Scientist: The target is F-box/LRR-repeat protein 20, with the sequence MSLKALSEGCPLLEQLNISWCDQVTKDGIQALVRGCGGLKALFLKGCTQLEDEALKYIGAHCPELVTLNLQTCLQITDEGLITICRGCHKLQSLCASGCSNITDAILNALGQNCPRLRILEVSRCSQLTDVGFTTLARNCHELEKMDLEECVQITDSTLIQLSIHCPRLQVLGTLPESLPV
The starting minibinder is GLTAREKIAKLQVLQAEGDAHFDDMMRYDKLYRRLAAQGNKDMEVYGQKEEARRKLKAVMAKVQAVLN

Computed backbone of the complex, before any changes:
Amino acid sequence: MSLKALSEGCPLLEQLNISWCDQVTKDGIQALVRGCGGLKALFLKGCTQLEDEALKYIGAHCPELVTLNLQTCLQITDEGLITICRGCHKLQSLCASGCSNITDAILNALGQNCPRLRILEVSRCSQLTDVGFTTLARNCHELEKMDLEECVQITDSTLIQLSIHCPRLQVLGTLPESLPV
Amino acid sequence: GLTAREKIAKLQVLQAEGDAHFDDMMRYDKLYRRLAAQGNKDMEVYGQKEEARRKLKAVMAKVQAVLN
């Protein structure tokens, strides 16, 4: 089954999980999102061939997207994820854990474009800093769950800003100082 | 042949398996790194990580076969 064939057979598809398919390409994603513009949830864990052009297609064609999982999509950078933020204003859940090429620019873009964000998982994103998380916390007040495990540049400053600005936070994963909610 | 909906359902089972093997791999990797930082390079834990990685790769091959 190609992603093009799926989009033609199921144009009303709202959720798709193609995690662990490492052969999926930007061309497959383009065909999918051109046919399934009503997608609300897309899980792409371990789709290691995907890069920023695939994300640009998603941002351009999936304005209803609520959940996106890009765990270990190692080629993704700020450029692709910024286009997601700008096109997908209803985003409530983003996992970019293991996407080590992202920076505070993504946290800024989430704060500017995705105020409904409830879940952010960015474990092992070693370039993220307190500055980015401060901006995120000041703009995304609905945050309920965060996984910041192995974000090695953050300090207690991030935790303080989250406590001030994100009163709904229930789950926060950090190492070695995981906090209860 | 299988419809798109039937293939999606089959993928969901495989993806749950893949998620479980990935979680195992990450858990053993963290344990190995923690022990190694304490001066203990536990090769049994490393072997458990690599076994989970191999199981994940096997699931990835099955996922691709369903998509083909």
């Amino acid at each position: 089954m190609s992603l093009k064939a799926l989009s033609e057979g199921c144009p009303l598809l709202e959720q798709l999980n193609i995690s662990w398919c490492d052969q999926v390409t930007k061309d497959g994603i383009q065909a999918l999102v051109r046919g399934c513009g009503g997608l609300k949830a897309l899980f792409l864990k371990g789709c290691t061939q995907l890069e920023d052009e695939a994300l640009k297609y998603i941002g351009a064609h999936c304005p209803e997207l609520v959940t996106l999982n890009l765990q270990t999509c190692l080629q993704i950078t700020d450029e692709g994820l910024i286009t997601i933020c700008r096109g997908c204003h209803k985003l409530q859940s983003l996992c970019a854990s293991g996407c080590s090429n992202i920076t505070d620019a993504i946290l800024n873009a989430l704060g500017q474009n995705c105020p409904r964000l409830r879940i952010l998982e960015v474990s092992r994103c070693s370039q993220l800093t307190d500055v980015g998380f401060t901006t995120l916390a000041r703009n995304c007040h609905e945050l309920e769950k965060m996984d910041l495990e192995e974000c090695v540049q953050i300090t207690d400053s991030t935790l303080i800003q989250l406590s001030i600005h994100c009163p709904r936070l229930q789950v926060l994963g950090t190492l070695p100082e995981s906090l209860p909610v | 042949g299988l419809t798109a909906r039937e293939k999606i359902a089959k993928l969901q089972v495989l993806q749950a398996e893949g998620d479980a093997h990935f979680d195992d791999m990450m858990r053993y990797d963290k344990l190995y790194r923690r022990l190694a930082a304490q001066g203990n390079k536990d090769m049994e834990v490393y072997g458990q990580k690599e076994e989970a990685r191999r199981k994940l790769k096997a699931v990835m091959a099955k996922v691709q076969a369903v998509l083909n």

Colleague: Every structure and binding outcome here is predicted from modeled complexes, not measured.

Scientist: Binder K7, in the first helix, rests against target M1. What does K7->V do?

Colleague: It comes out ahead in the prediction and becomes the template. Valine keeps that contact, and binder V66 gains a backbone hydrogen bond to M1. A compact, nonpolar side chain probably suits methionine better.

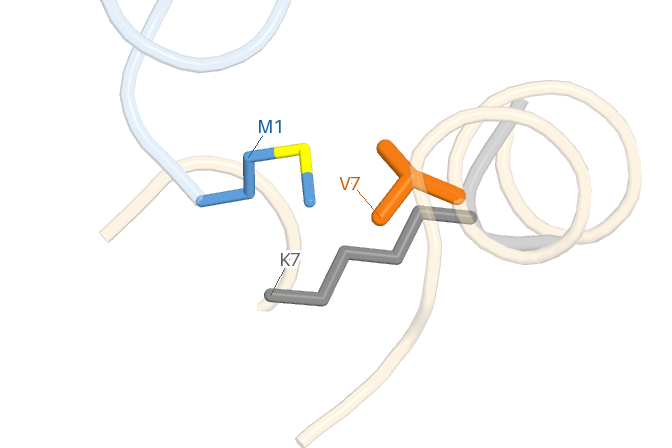
K7->V beside target M1, with the old side chain gray, the new one orange and target residues blue. Each close-up shows one of several predicted models, with close polar atoms joined by dashes; the description keeps to bonds found in a majority of the models.

Scientist: And K57->M, where the second-helix lysine has no lasting target contact?

Colleague: The prediction hardly moves, so lysine stays. Methionine finds no partner either.

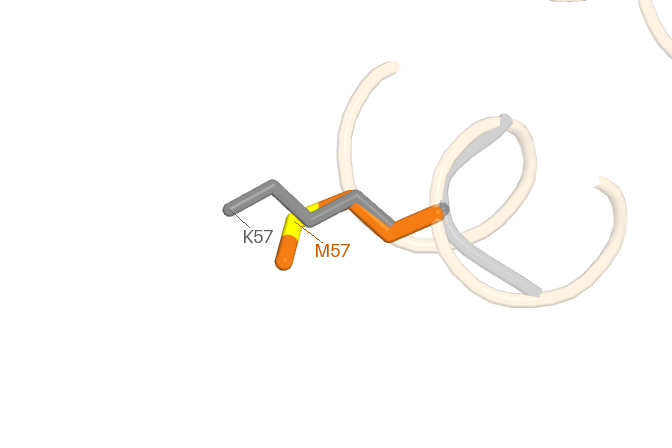
K57->M, with no target residue near enough to draw.

Scientist: L11, in the first helix, only grazes target N17 and I18. What about L11->S?

Colleague: That is a poorer predicted binder. Serine makes no lasting contact, and despite new hydrogen bonds elsewhere, binder I8 and Q15 lose packing on target L6 and S19. Leucine may help seat the helix.

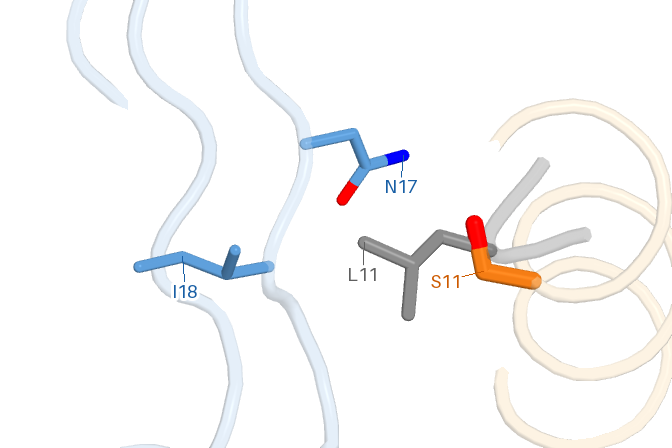
L11->S near target N17 and I18.

Scientist: L56, in the second helix, lies against target W20. How does L56->Y fare?

Colleague: It falls far behind in the prediction. Tyrosine still meets W20, so the contacts don't explain the drop. Its larger, polar ring may fit badly there.

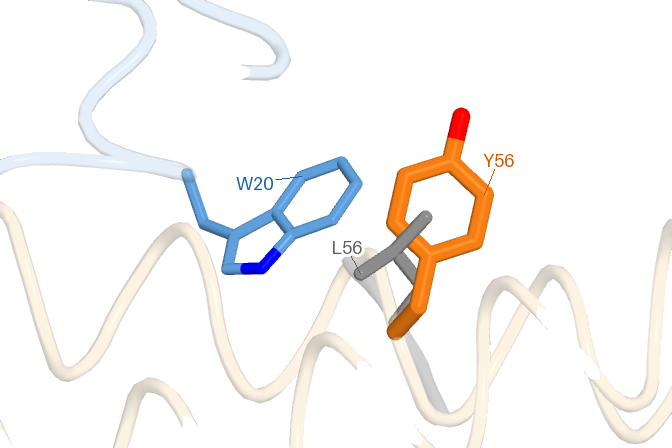
L56->Y beside target W20.

Scientist: D19, in the first helix, hydrogen-bonds to target W20 and forms a salt bridge with target K45. What happens with D19->L?

Colleague: The variant is expected to be a much weaker binder, and it has no reliable modeled placement. Leucine's side chain can make neither interaction, suggesting that aspartate anchors the interface.

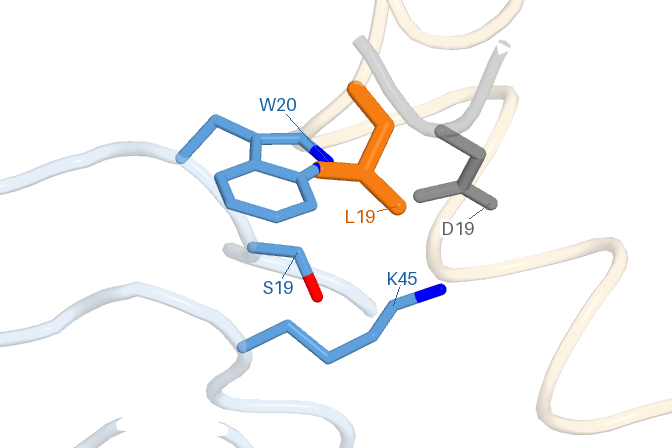
D19->L overlaid on the earlier design's pose, with target S19, W20 and K45.

Scientist: What about D19->A with N68->M? The binder's terminal N68 has a backbone hydrogen bond to target M1.

Colleague: Predicted binding is far weaker. Alanine only brushes W20, methionine only brushes M1, and binder Q15 loses its bond to target N17's backbone. Losing aspartate is the likelier cause, given D19->L, though both substitutions could contribute.

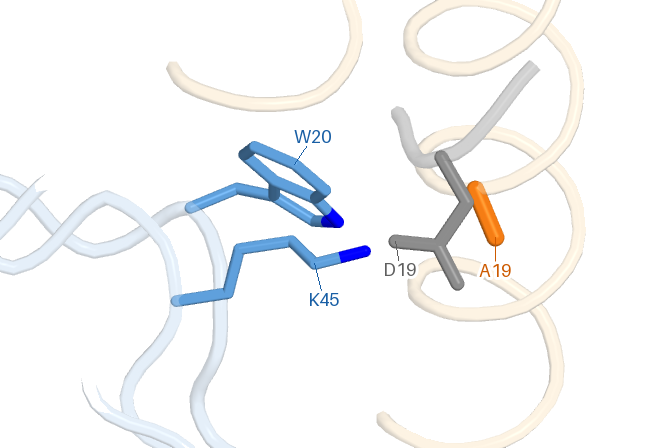
D19->A near target W20 and K45.

Scientist: Next come Q12->A and Q64->N. Q12 has no regular target partner, while Q64, in the second helix, leans on target Q23.

Colleague: This pair is a better predicted binder and becomes the template. A12 stays unengaged, but N64 hydrogen-bonds to target D22's side chain and the backbone of D22 and Q23. The shorter amide may line up better with that loop, but neither substitution is isolated.

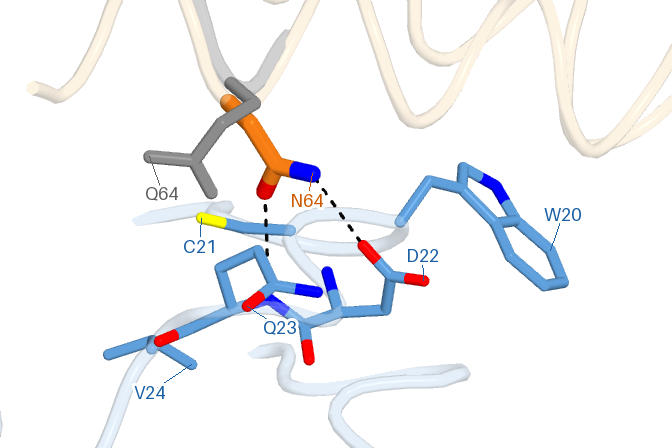
Q64->N beside the target stretch from W20 to V24.

Scientist: In this template, I8 lightly touches target L13 and L16, and N68 lightly touches target M1 and S2. What do I8->L and N68->W do together?

Colleague: They come out behind in the prediction. L8 only skims L16. W68 packs against target S2 and Q23, but binder L67 loses target I18, and binder V66 loses its bond to M1. The bulky ring may displace the binder's tail, though either substitution could be responsible.

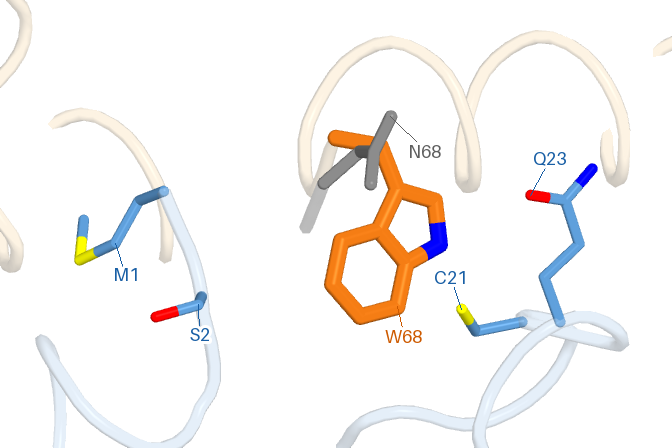
N68->W near target M1, S2, C21 and Q23.

Scientist: Q15, in the first helix, hydrogen-bonds to target N17 and packs against N17, S19 and W20. How about Q15->H?

Colleague: Expect a weaker binder, so the template stands. Histidine keeps the N17 bonds and S19 packing but loses W20. Its rigid ring may be awkward in that space.

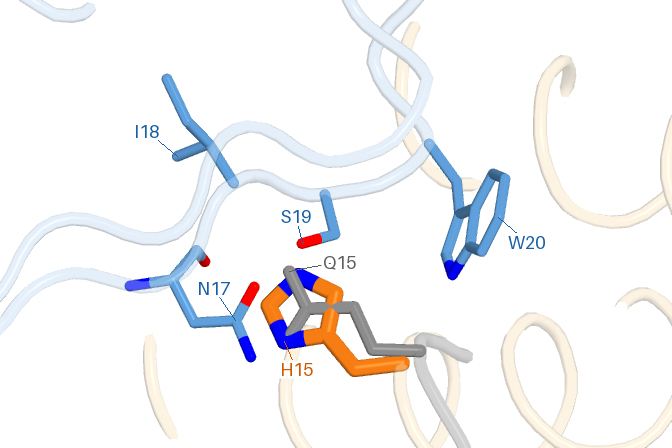
Q15->H beside target N17, I18, S19 and W20.

Scientist: K30, further along that helix, forms a salt bridge with target E149. What does K30->R change?

Colleague: It comes out about level in the prediction. Arginine pairs with both E149 and E150 on the target but also approaches its positively charged R124, so attraction and repulsion may cancel.

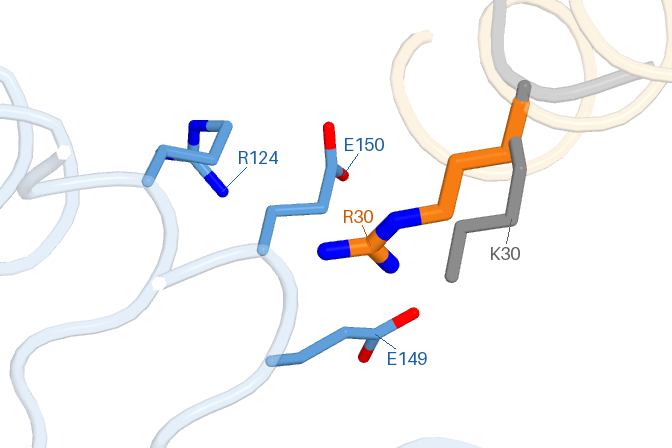
K30->R among target R124, E149 and E150.

Scientist: And K30->L, replacing that same E149 partner?

Colleague: Predicted binding is again much the same, and lysine stays. Leucine merely grazes target E149, E150 and L179, so the salt bridge seems to contribute little.

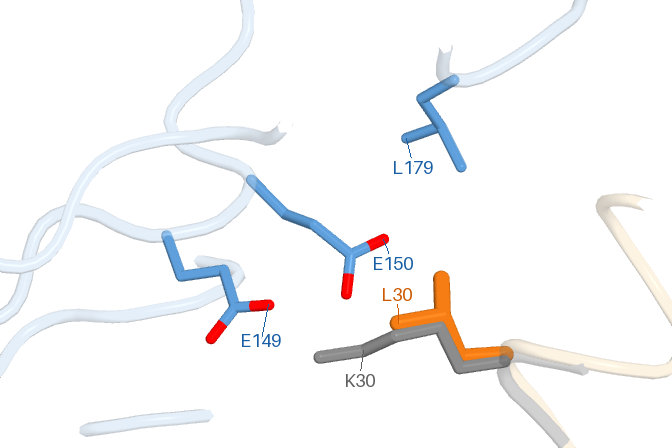
K30->L near target E149, E150 and L179.

Scientist: Binder N64 hydrogen-bonds to target D22 and Q23. What about N64->L?

Colleague: That is a poorer predicted binder. Leucine still rests on Q23, but the hydrogen bonds vanish, and binder L67 slips off target I18. This loop appears to prefer a polar partner.

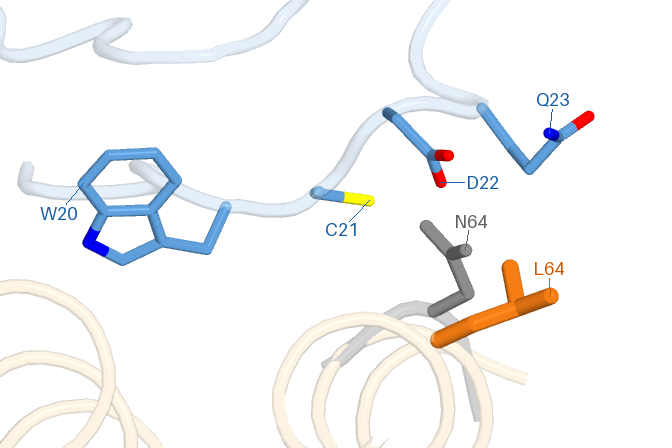
N64->L beside target W20, C21, D22 and Q23.

Scientist: Back at Q15, with its bonds to target N17 and packing on S19 and W20, what does Q15->A do?

Colleague: The variant is expected to be a stronger binder and becomes the template. Alanine gives up the N17 bonds but still packs there, and its backbone hydrogen-bonds to W20. Binder A4 now reaches target G9, and binder I8 reaches target L6 and C10. A small side chain probably lets the helix settle closer.

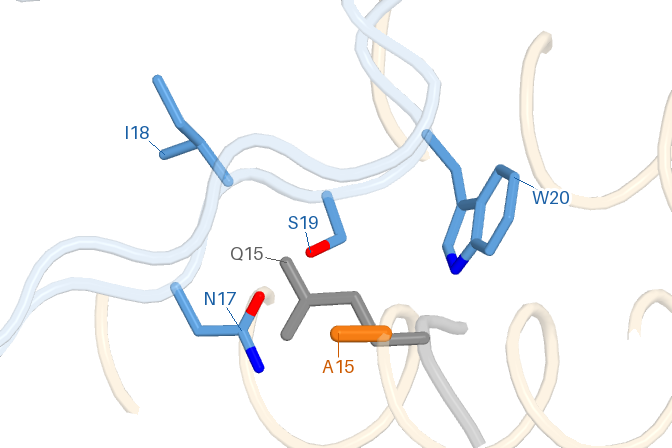
Q15->A beside target N17, I18, S19 and W20.

Scientist: Now A15->L with L67->Y? A15 contacts target N17 and W20, while L67, in the tail, sits against target L3, I18 and C21.

Colleague: The prediction puts this variant far behind. Y67 keeps those partners, and L15 packs on N17 and S19 without the W20 bond. Binder A4 loses target G9, and binder I8 loses target C10 and L13. Extra bulk at either position may push the first helix away.

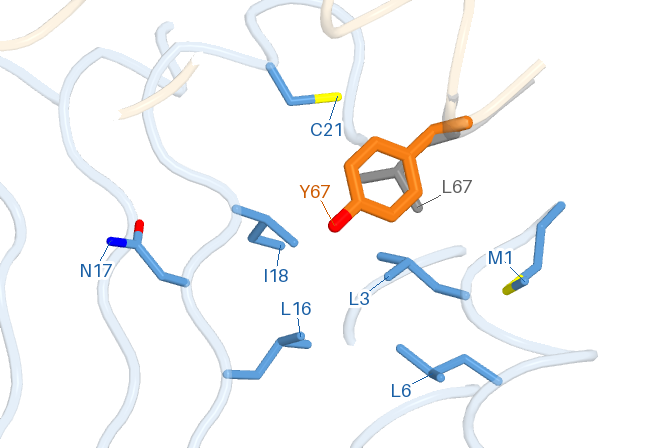
L67->Y among target residues including L3, I18 and C21.

Scientist: R33, in the first helix, makes a salt bridge with target E150. How does R33->K fare?

Colleague: It is neither a better nor a poorer predicted binder, so arginine stays. Lysine holds no lasting contact, suggesting this bridge is also dispensable.

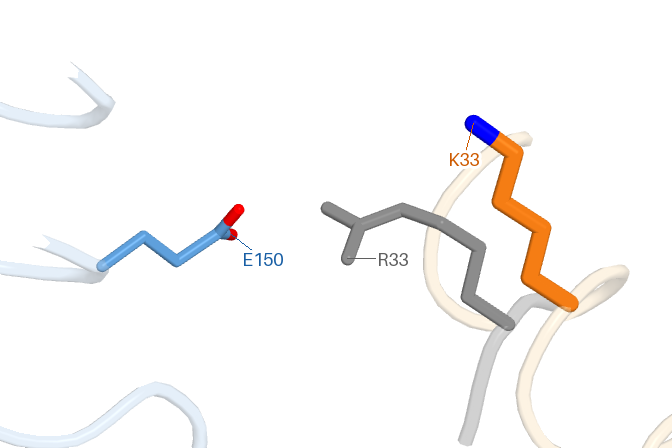
R33->K near target E150.

Scientist: What about I8->T with D19->L? I8 now nestles against target L6, C10, L13 and L16, and D19 still holds target W20 and K45.

Colleague: Predicted binding drops sharply, and the binder can't be placed with confidence. D19->L alone does that in an earlier template, so threonine's effect on the hydrophobic patch is unclear.

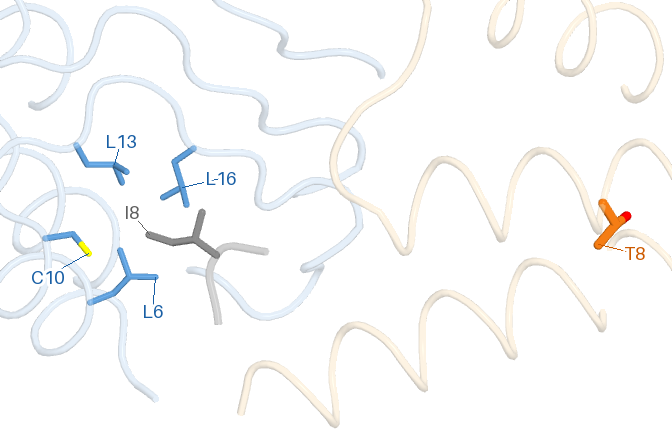
I8->T overlaid on the earlier design's pose, with target L6, C10, L13 and L16.

Scientist: And N64->Q with L67->I? N64 bonds to target D22 and Q23, and L67 packs against target L3, I18 and C21.

Colleague: The prediction is essentially unchanged, so the template stays. Glutamine keeps only the Q23 packing, and isoleucine keeps L3 and C21. Those losses have no evident cost, which cautions against crediting N64's hydrogen bonds too heavily.

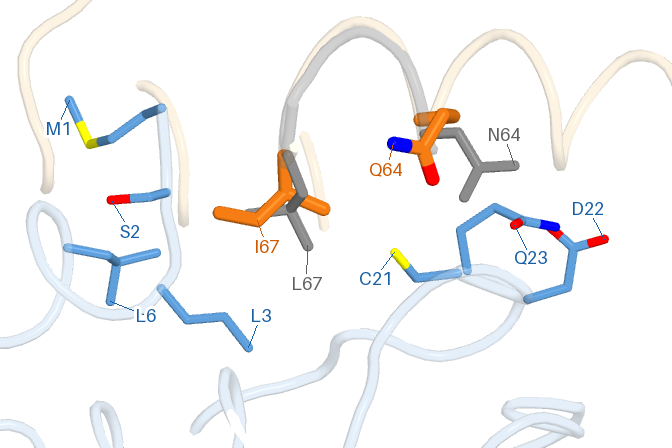
N64->Q and L67->I near target residues including L3, C21, D22 and Q23.

Scientist: Which design is best overall?

Colleague: The one carrying K7->V, Q12->A, Q15->A and Q64->N. It is expected to be a much stronger binder than the start, and its interface is modeled confidently. Its sequence is GLTAREVIAKLAVLAAEGDAHFDDMMRYDKLYRRLAAQGNKDMEVYGQKEEARRKLKAVMAKVNAVLN

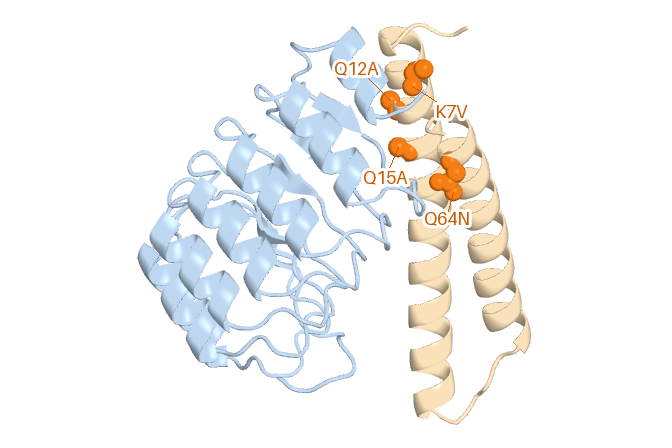
The final complex, with the target pale blue, the binder pale orange and side chains that differ from the start as orange spheres.

Scientist: So what does this target want from a binder?

Colleague: The predictions favor an interface built around target W20. Binder D19 bonds to it and pairs with target K45, while binder F22, L56, M60 and V63 pack around it, although of those four only L56 is varied.

They also favor a small residue at binder position 15, valine over lysine at 7, leucine over serine at 11, and an amide at 64 facing target D22 and Q23. Binder I8 and L67 cover the hydrophobic patch near the target's N-terminus, though neither is changed alone. The charged contacts at binder positions 30 and 33 appear to matter little.

The predictions argue most strongly against losing the aspartate at 19 or putting tyrosine at 56. They also disfavor histidine at 15, leucine at 64 and, less certainly, large aromatic residues in the binder's tail.